# Variants of a minibinder against ApaG

The target is the bacterial Co2+/Mg2+ efflux protein ApaG.

Target sequence: MVSYVETTNEIEVTVRPVYLDGQSDLMNRRFVFGYFVRIDNNGFEEVQLLRRHWHIRDGNGQTREVEGEGVIGIQPLIGVGEFHEYNSFCVLGSFEGSMHGTYLMERTSGERFKVNIPRFFLTAAAN

Starting binder sequence: FNSDSVSNYLEEGLRILRGMEPSAERDRLLREVERHIRRIRRNKGAPEERQNRLKRRIFYTLSKIPGFV

The two are predicted to dock like this:
């Protein structure tokens, strides 16, 4: 199991990708990858995740960006010493690629800052 | 997917689809997501196997939404 970790301003982001063989359709070049995200608040103030911004690279040469409010329908409030977890997925047109991005966070003071999402690699396992 | 998070996934799907340019495919996916929302509510007390089959169908619908990542 591969994990990718990066900390920005005491906010730790951990990502664990997995190839979803049973959800993929190789005949139609649909490679489905799941990824688990955990966000730990190791800082001194509660933060709220407001927006996410993804950069997606597909091994077929395509790149795309996805930017929007929250994660999986919510803007979680993450207290001091607490965490938030969620799962999502990404469909590529090739057997490999990568993702990276940022979360826009807000402190109780109203200060906003970006938290890096570590670049992680997506690879269909041949087995 | 756990049962508490499925509604959040469907709501995210709705938000993405509503922000897309209207098209036949987008409108069809919107209707699919709306149907799934109703089905989840109707099947809240159903056996686990039935709920799991419904969740897999929901996953398939969401995977067709281009901005769902």
């Amino acid at each position: 199991m591969v994990s990718y970790v990066e900390t920005t301003n005491e906010i730790e982001v951990t990502v664990r990708p997995v190839y979803l063989d049973g959800q993929s359709d190789l005949m139609n070049r649909r490679f489905v990858f799941g990824y688990f995200v955990r966000i730990d608040n190791n800082g001194f103030e509660e933060v709220q995740l407001l927006r996410r911004h993804w950069h997606i690279r597909d091994g077929n040469g395509q790149t795309r960006e996805v930017e929007g409010e929250g994660v999986i329908g919510i803007q979680p409030l993450i207290g001091v010493g607490e965490f938030h977890e969620y799962n999502s997925f990404c469909v590529l047109g090739s057997f490999e690629g990568s993702m990276h991005g940022t979360y826009l966070m807000e402190r109780t003071s109203g200060e906003r800052f970006k938290v890096n999402i570590p670049r992680f690699f997506l690879t269909a396992a041949a087995n | 997917f756990n049962s508490d998070s499925v509604s959040n996934y469907l709501e995210e799907g709705l938000r993405i689809l509503r922000g897309m340019e209207p098209s036949a495919e987008r409108d069809r996916l919107l209707r699919e997501v709306e149907r799934h929302i109703r089905r989840i509510r109707r099947n809240k007390g159903a056996p686990e196997e039935r709920q799991n089959r419904l969740k897999r169908r929901i996953f398939y619908t969401l995977s067709k939404i281009p901005g769902f990542v």

All structures and binding outcomes here are predictions from modeled interfaces, not measurements.

## 1. p.Glu12Gly

Binder Glu12, in helix 1, forms a salt bridge with target Arg52, rests against Ile72 and hydrogen-bonds to the Gly73 backbone. With p.Glu12Gly in place, the binder is predicted to outperform the starting design, and it becomes the parent for further edits.

Glycine only grazes target Ile72, but the pose shifts. Binder Tyr9 moves from target Ile72 onto Ser88 and Phe89, and binder Arg15 bonds to the target Ile72 backbone. Removing the side chain may let the helix settle well enough to outweigh the lost salt bridge.

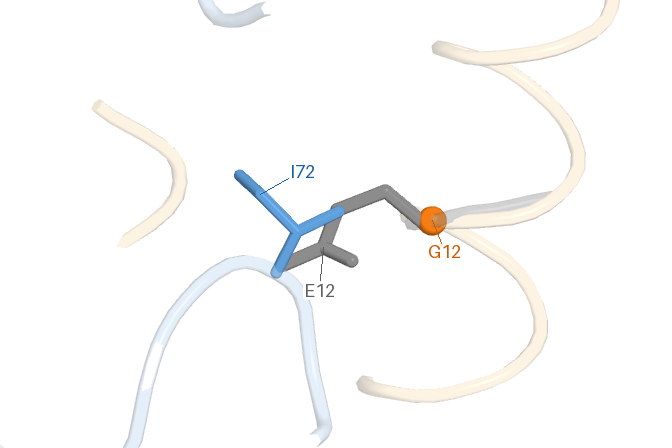
The p.Glu12Gly site by target Ile72, with the old binder overlaid on the new pose (old residue gray, new orange, target blue). The close-ups each come from a single predicted structure, whose polar contacts are dashed; a bond that most other predictions lack is treated as absent in the text.

## 2. p.Tyr9Phe and p.Phe68Tyr

Binder Tyr9, in helix 1, lies against target Asn87, Ser88 and Phe89 and bonds to the Ser88 backbone. Binder Phe68, in the C-terminal loop, contacts target Ile72 and Phe89. As a result of these edits, predicted affinity increases greatly, and this variant becomes the parent.

Both rings keep their packing partners, although position 9 loses its hydrogen bond, and binder Phe1 gains contact with target Tyr35. Position 9 may prefer a nonpolar side chain, but neither edit can be credited separately.

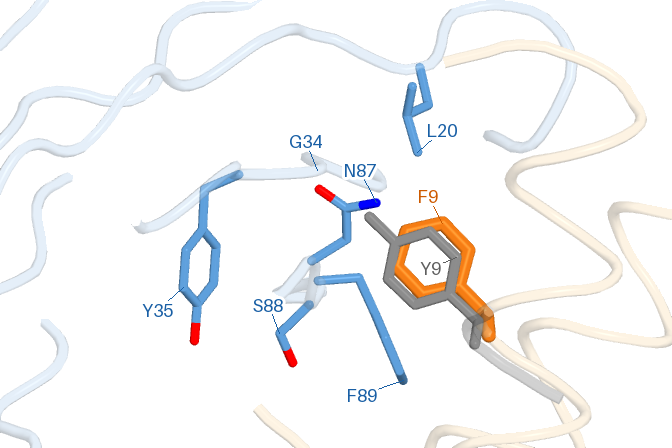
The p.Tyr9Phe site, with target residues including Asn87, Ser88 and Phe89.

## 3. p.Ser7Glu

Binder Ser7, in helix 1, has no lasting target contact. Relative to the parent, p.Ser7Glu yields an equivalent predicted binder and is not retained. Glutamate also stays clear of the target, which probably explains why its charge is tolerated.

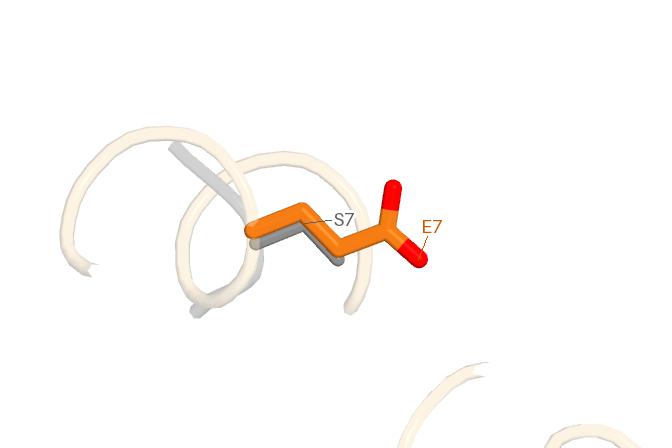
The p.Ser7Glu site, with no target residue near enough to draw.

## 4. p.Ser3Leu

Binder Ser3, early in helix 1, also lacks a stable target partner. In the p.Ser3Leu variant, the modeled interaction is preserved, and the parent stays. Leucine finds no surface to pack against, and binder Phe1 loses contact with target Tyr35 and Asn87 at no evident net cost.

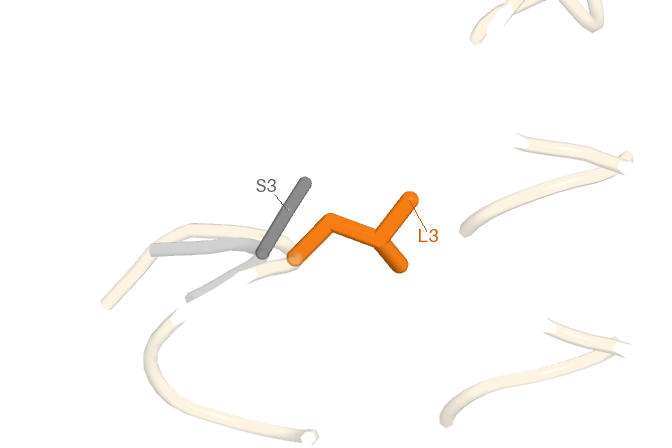
The p.Ser3Leu site, with no target residue in drawing range.

## 5. p.Ser5Ile and p.Ser7Glu

Neither of these serines in binder helix 1 engages the target consistently. For this variant, the predicted strength of binding shrinks, so the parent is kept.

Binder Ile5 brushes target Asn87, while Glu7 remains free. Because p.Ser7Glu alone is neutral, isoleucine is the likelier cause, perhaps because its branched, nonpolar side chain fits poorly beside the polar asparagine.

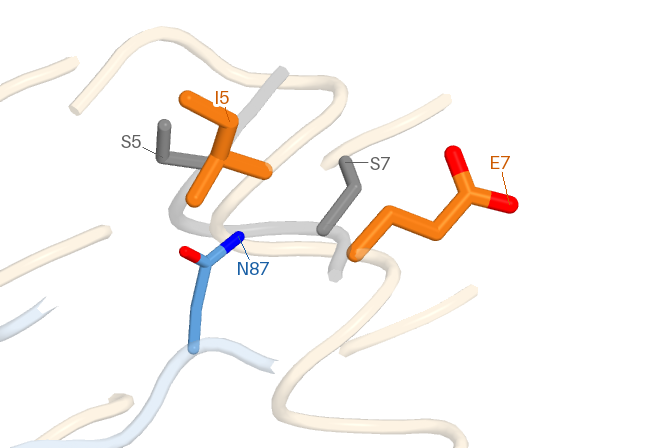
The p.Ser5Ile and p.Ser7Glu sites, with target Asn87.

## 6. p.Arg15Glu and p.Tyr68Phe

Binder Arg15, in helix 1, bonds to the target Ile72 backbone, and binder Tyr68 sits against target Ile72 and Phe89. With both edits in place, the binder is predicted to underperform the parent by a wide margin and is set aside.

Glu15 scarcely reaches target Gly73, and Phe68 keeps only target Phe89. Binder Ile16 also loses target Ile72. Glutamate cannot replace arginine as a hydrogen-bond donor, which may loosen this region, but the missing tyrosine hydroxyl could contribute too.

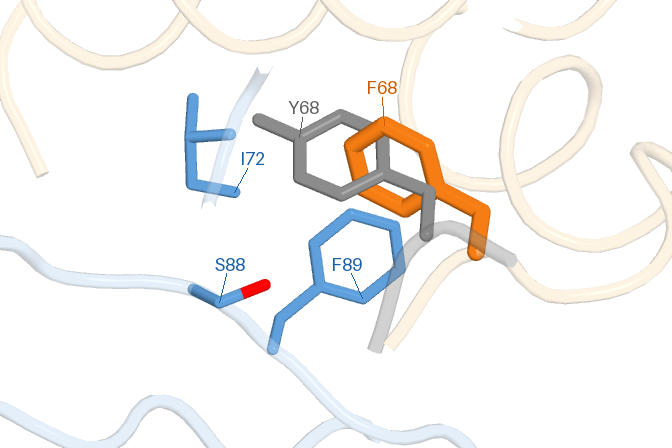
The p.Tyr68Phe site, with target Ile72, Ser88 and Phe89.

## 7. p.Phe1Ile

The binder's N-terminal Phe1 covers target Val18, Leu20, Gly34, Tyr35, Phe36 and Asn87. After p.Phe1Ile, predicted affinity holds, and the parent is unchanged. Isoleucine merely skims target Val18 and Gly34, suggesting that the ring's broad contact contributes less than its extent implies.

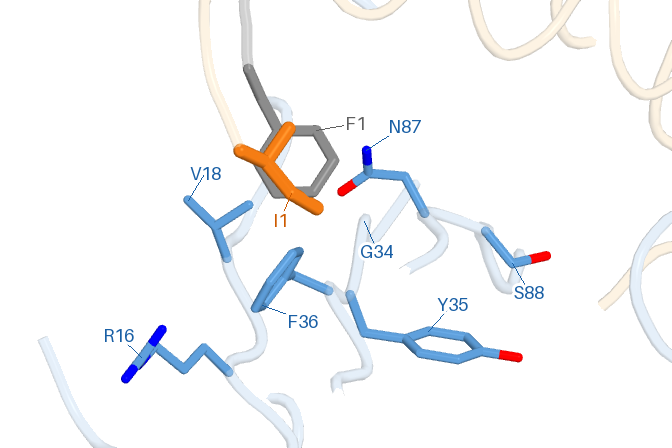
The p.Phe1Ile site, with target residues including Val18, Gly34 and Phe36.

## 8. p.Tyr60Ile

Binder Tyr60, in helix 3, leans on target Arg30. Compared with the parent, p.Tyr60Ile is expected to bind equally well, and it is not carried forward. Isoleucine makes only marginal contact with that arginine, so an aromatic ring appears unnecessary here.

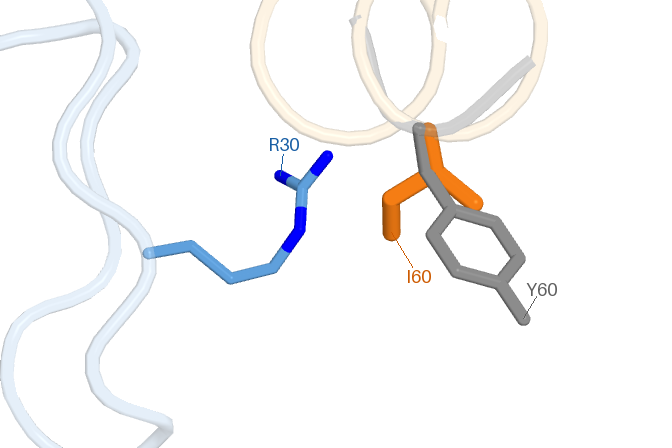
The p.Tyr60Ile site, with target Arg30.

## 9. p.Lys55Glu and p.Tyr60Lys

In binder helix 3, Lys55 contacts target Gln23 and Tyr60 contacts target Arg30. In this variant, the computed interaction is preserved, and the parent stays.

Glu55 keeps the contact with target Gln23 and adds a hydrogen bond, while Lys60 hardly meets target Arg30. Both positions may be permissive, although opposing effects could cancel.

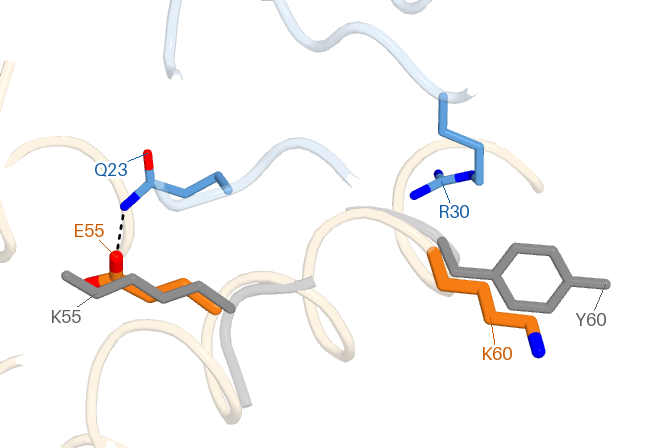
The p.Lys55Glu and p.Tyr60Lys sites, with target Gln23 and Arg30.

## 10. p.Phe9Leu and p.Gly12Ala

Binder Phe9 rests on target Asn87, Ser88 and Phe89, and binder Gly12 grazes target Ile72. For this pair of edits, the modeled strength of binding falls, and the variant is dropped.

Leu9 keeps the same partners, and Ala12 now packs against target Ile72. Even a methyl group might hinder the helix's approach, but this variant alone cannot separate that effect from loss of the ring.

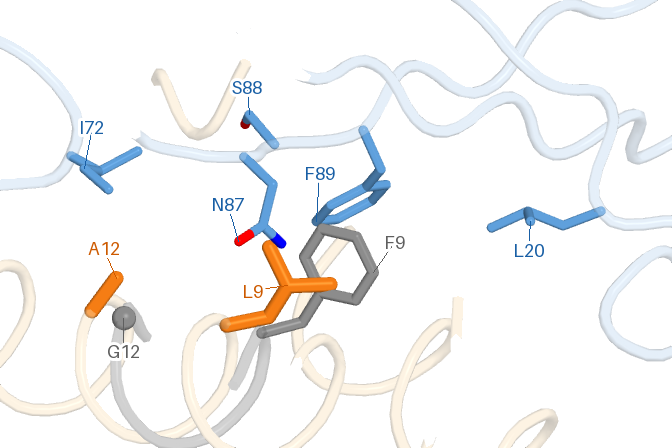
The p.Phe9Leu and p.Gly12Ala sites, with target Leu20, Ile72, Asn87, Ser88 and Phe89.

## 11. p.Leu62Phe

Binder Leu62, in helix 3, sits against target Phe89. With p.Leu62Phe in place, the binder is predicted to fall far below the parent, which is kept. No reliable pose emerges, so contacts cannot explain the result. The larger, rigid ring may simply not fit the space that leucine fills.

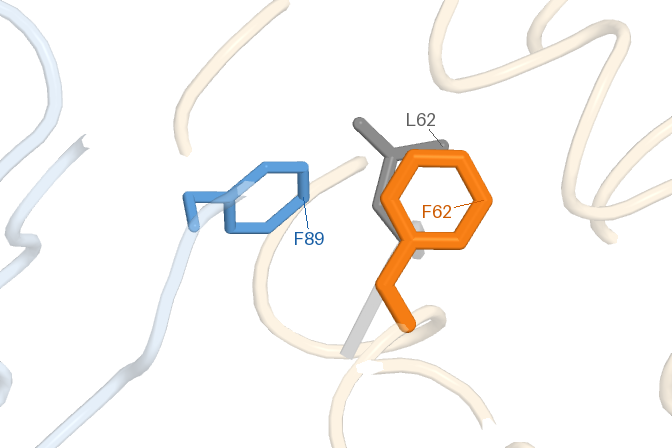
The p.Leu62Phe site, with target Phe89.

## 12. p.Phe9Leu

Binder Phe9, which contacts target Asn87, Ser88 and Phe89, is now edited alone. As a result of p.Phe9Leu, predicted affinity increases, and this variant becomes the parent.

Leu9 packs against target Ser88 and Phe89. The binder Ser5 backbone bonds to target Asn87, and binder Arg15 reaches target Ile74. A smaller hydrophobic residue may seat helix 1 better against the target strand. The comparison also points to p.Gly12Ala as the liability in variant 10.

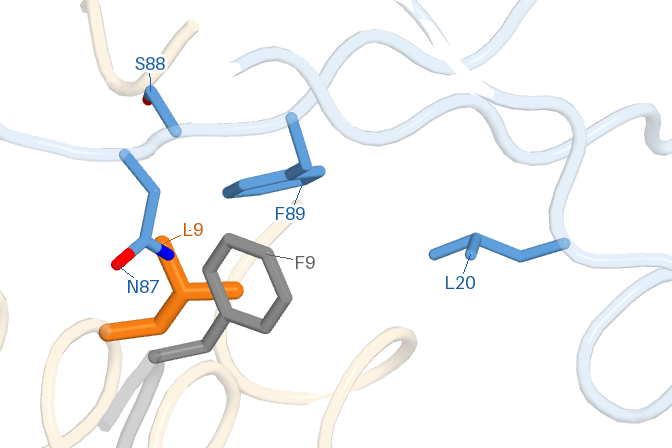
The p.Phe9Leu site, with target Leu20, Asn87, Ser88 and Phe89.

## 13. p.Tyr60Leu

In this parent, binder Tyr60 only brushes target Arg30. Relative to it, p.Tyr60Leu gives an equivalent predicted binder and is not adopted. Leucine packs more fully against the arginine, but, as with isoleucine and lysine, the side chain's identity seems to matter little.

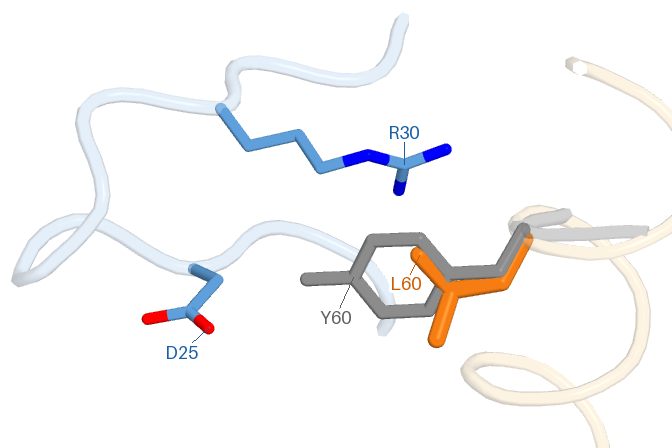
The p.Tyr60Leu site, with target Asp25 and Arg30.

## 14. p.Phe1Met

Binder Phe1 lies across target Val18, Leu20, Gly34, Phe36 and Asn87. In the p.Phe1Met variant, the predicted interaction is maintained, and the parent stays. Methionine contacts target Leu20 and bonds through its backbone to target Gln23. The terminus appears able to adopt several comparable arrangements.

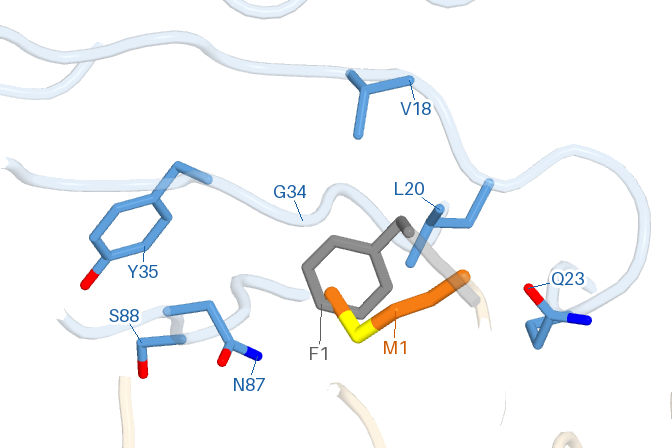
The p.Phe1Met site, with target residues including Val18, Leu20 and Gln23.

## 15. p.Val69Ser

The binder's C-terminal Val69 nestles against target Trp54, Ile56 and Val66, while its backbone bonds to target Tyr35 and Ser88. For the p.Val69Ser variant, the computed strength of binding shrinks, so valine is retained.

Of those contacts, only the bond to target Ser88 survives. Serine is probably too small and polar for this hydrophobic patch on the target's strands.

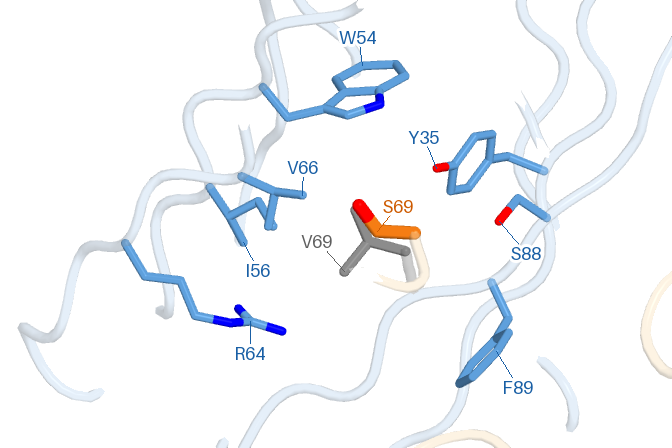
The p.Val69Ser site, with target residues including Trp54, Ile56, Val66 and Ser88.

## 16. p.Phe1Ile and p.Arg15Asn

Binder Phe1 covers the patch around target Val18 and Phe36. Binder Arg15 bonds to the target Ile72 backbone and lies along Gly73 and Ile74. With both edits in place, the binder is predicted to underperform the parent and is not kept.

Ile1 contacts target Leu20 and Gln23. Asn15 preserves the hydrogen bond but no longer reaches target Ile74. Since p.Phe1Ile is neutral on an earlier parent, the shorter side chain at position 15 is the more probable cause.

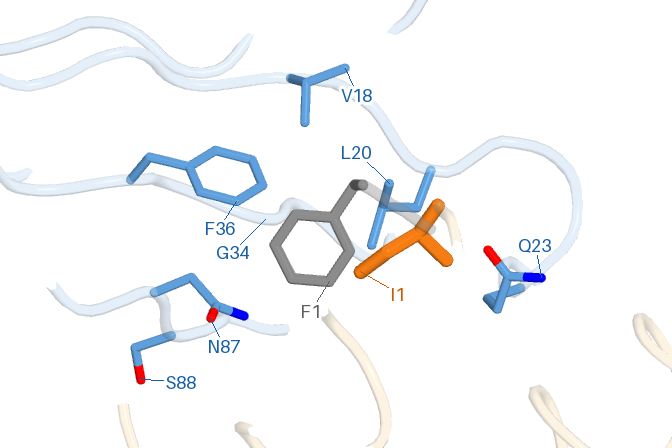
The p.Phe1Ile site, with target residues including Leu20, Gln23 and Phe36.

## Best design and target preferences

Variant 12 ranks highest and is predicted to bind far better than the start, with a confidently modeled interface. Its net edits are p.Tyr9Leu, p.Glu12Gly and p.Phe68Tyr.

Final binder sequence: FNSDSVSNLLEGGLRILRGMEPSAERDRLLREVERHIRRIRRNKGAPEERQNRLKRRIFYTLSKIPGYV

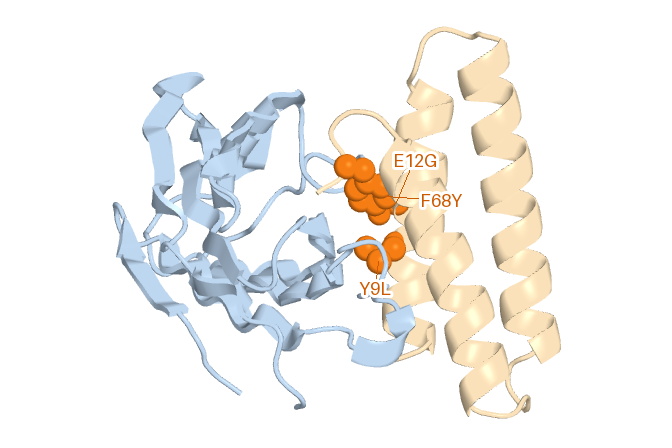
The final complex, with the target pale blue, the binder pale orange and side chains that differ from the start as orange spheres.

The predictions favor hydrophobic packing around target Phe89, supplied by binder Leu9, Phe59, Leu62 and Tyr68. Leucine is preferred to phenylalanine at position 9, and strongly so at 62. Tyrosine at 68 is supported only by paired edits, and Phe59 only by its contacts. Binder position 69 favors a nonpolar side chain such as valine against target Trp54, Ile56 and Val66.

Along the target loop from Ile72 to Ile74, the models favor glycine at binder position 12 and, on evidence from paired edits, a long hydrogen-bond donor such as arginine at 15. Binder positions 1, 3, 7 and 60, and probably 55, tolerate the replacements tried. The predictions argue against a side chain at 12, an aromatic ring at 62 and a small polar residue at 69, and probably also against a branched hydrophobic residue at 5 or a short or acidic one at 15.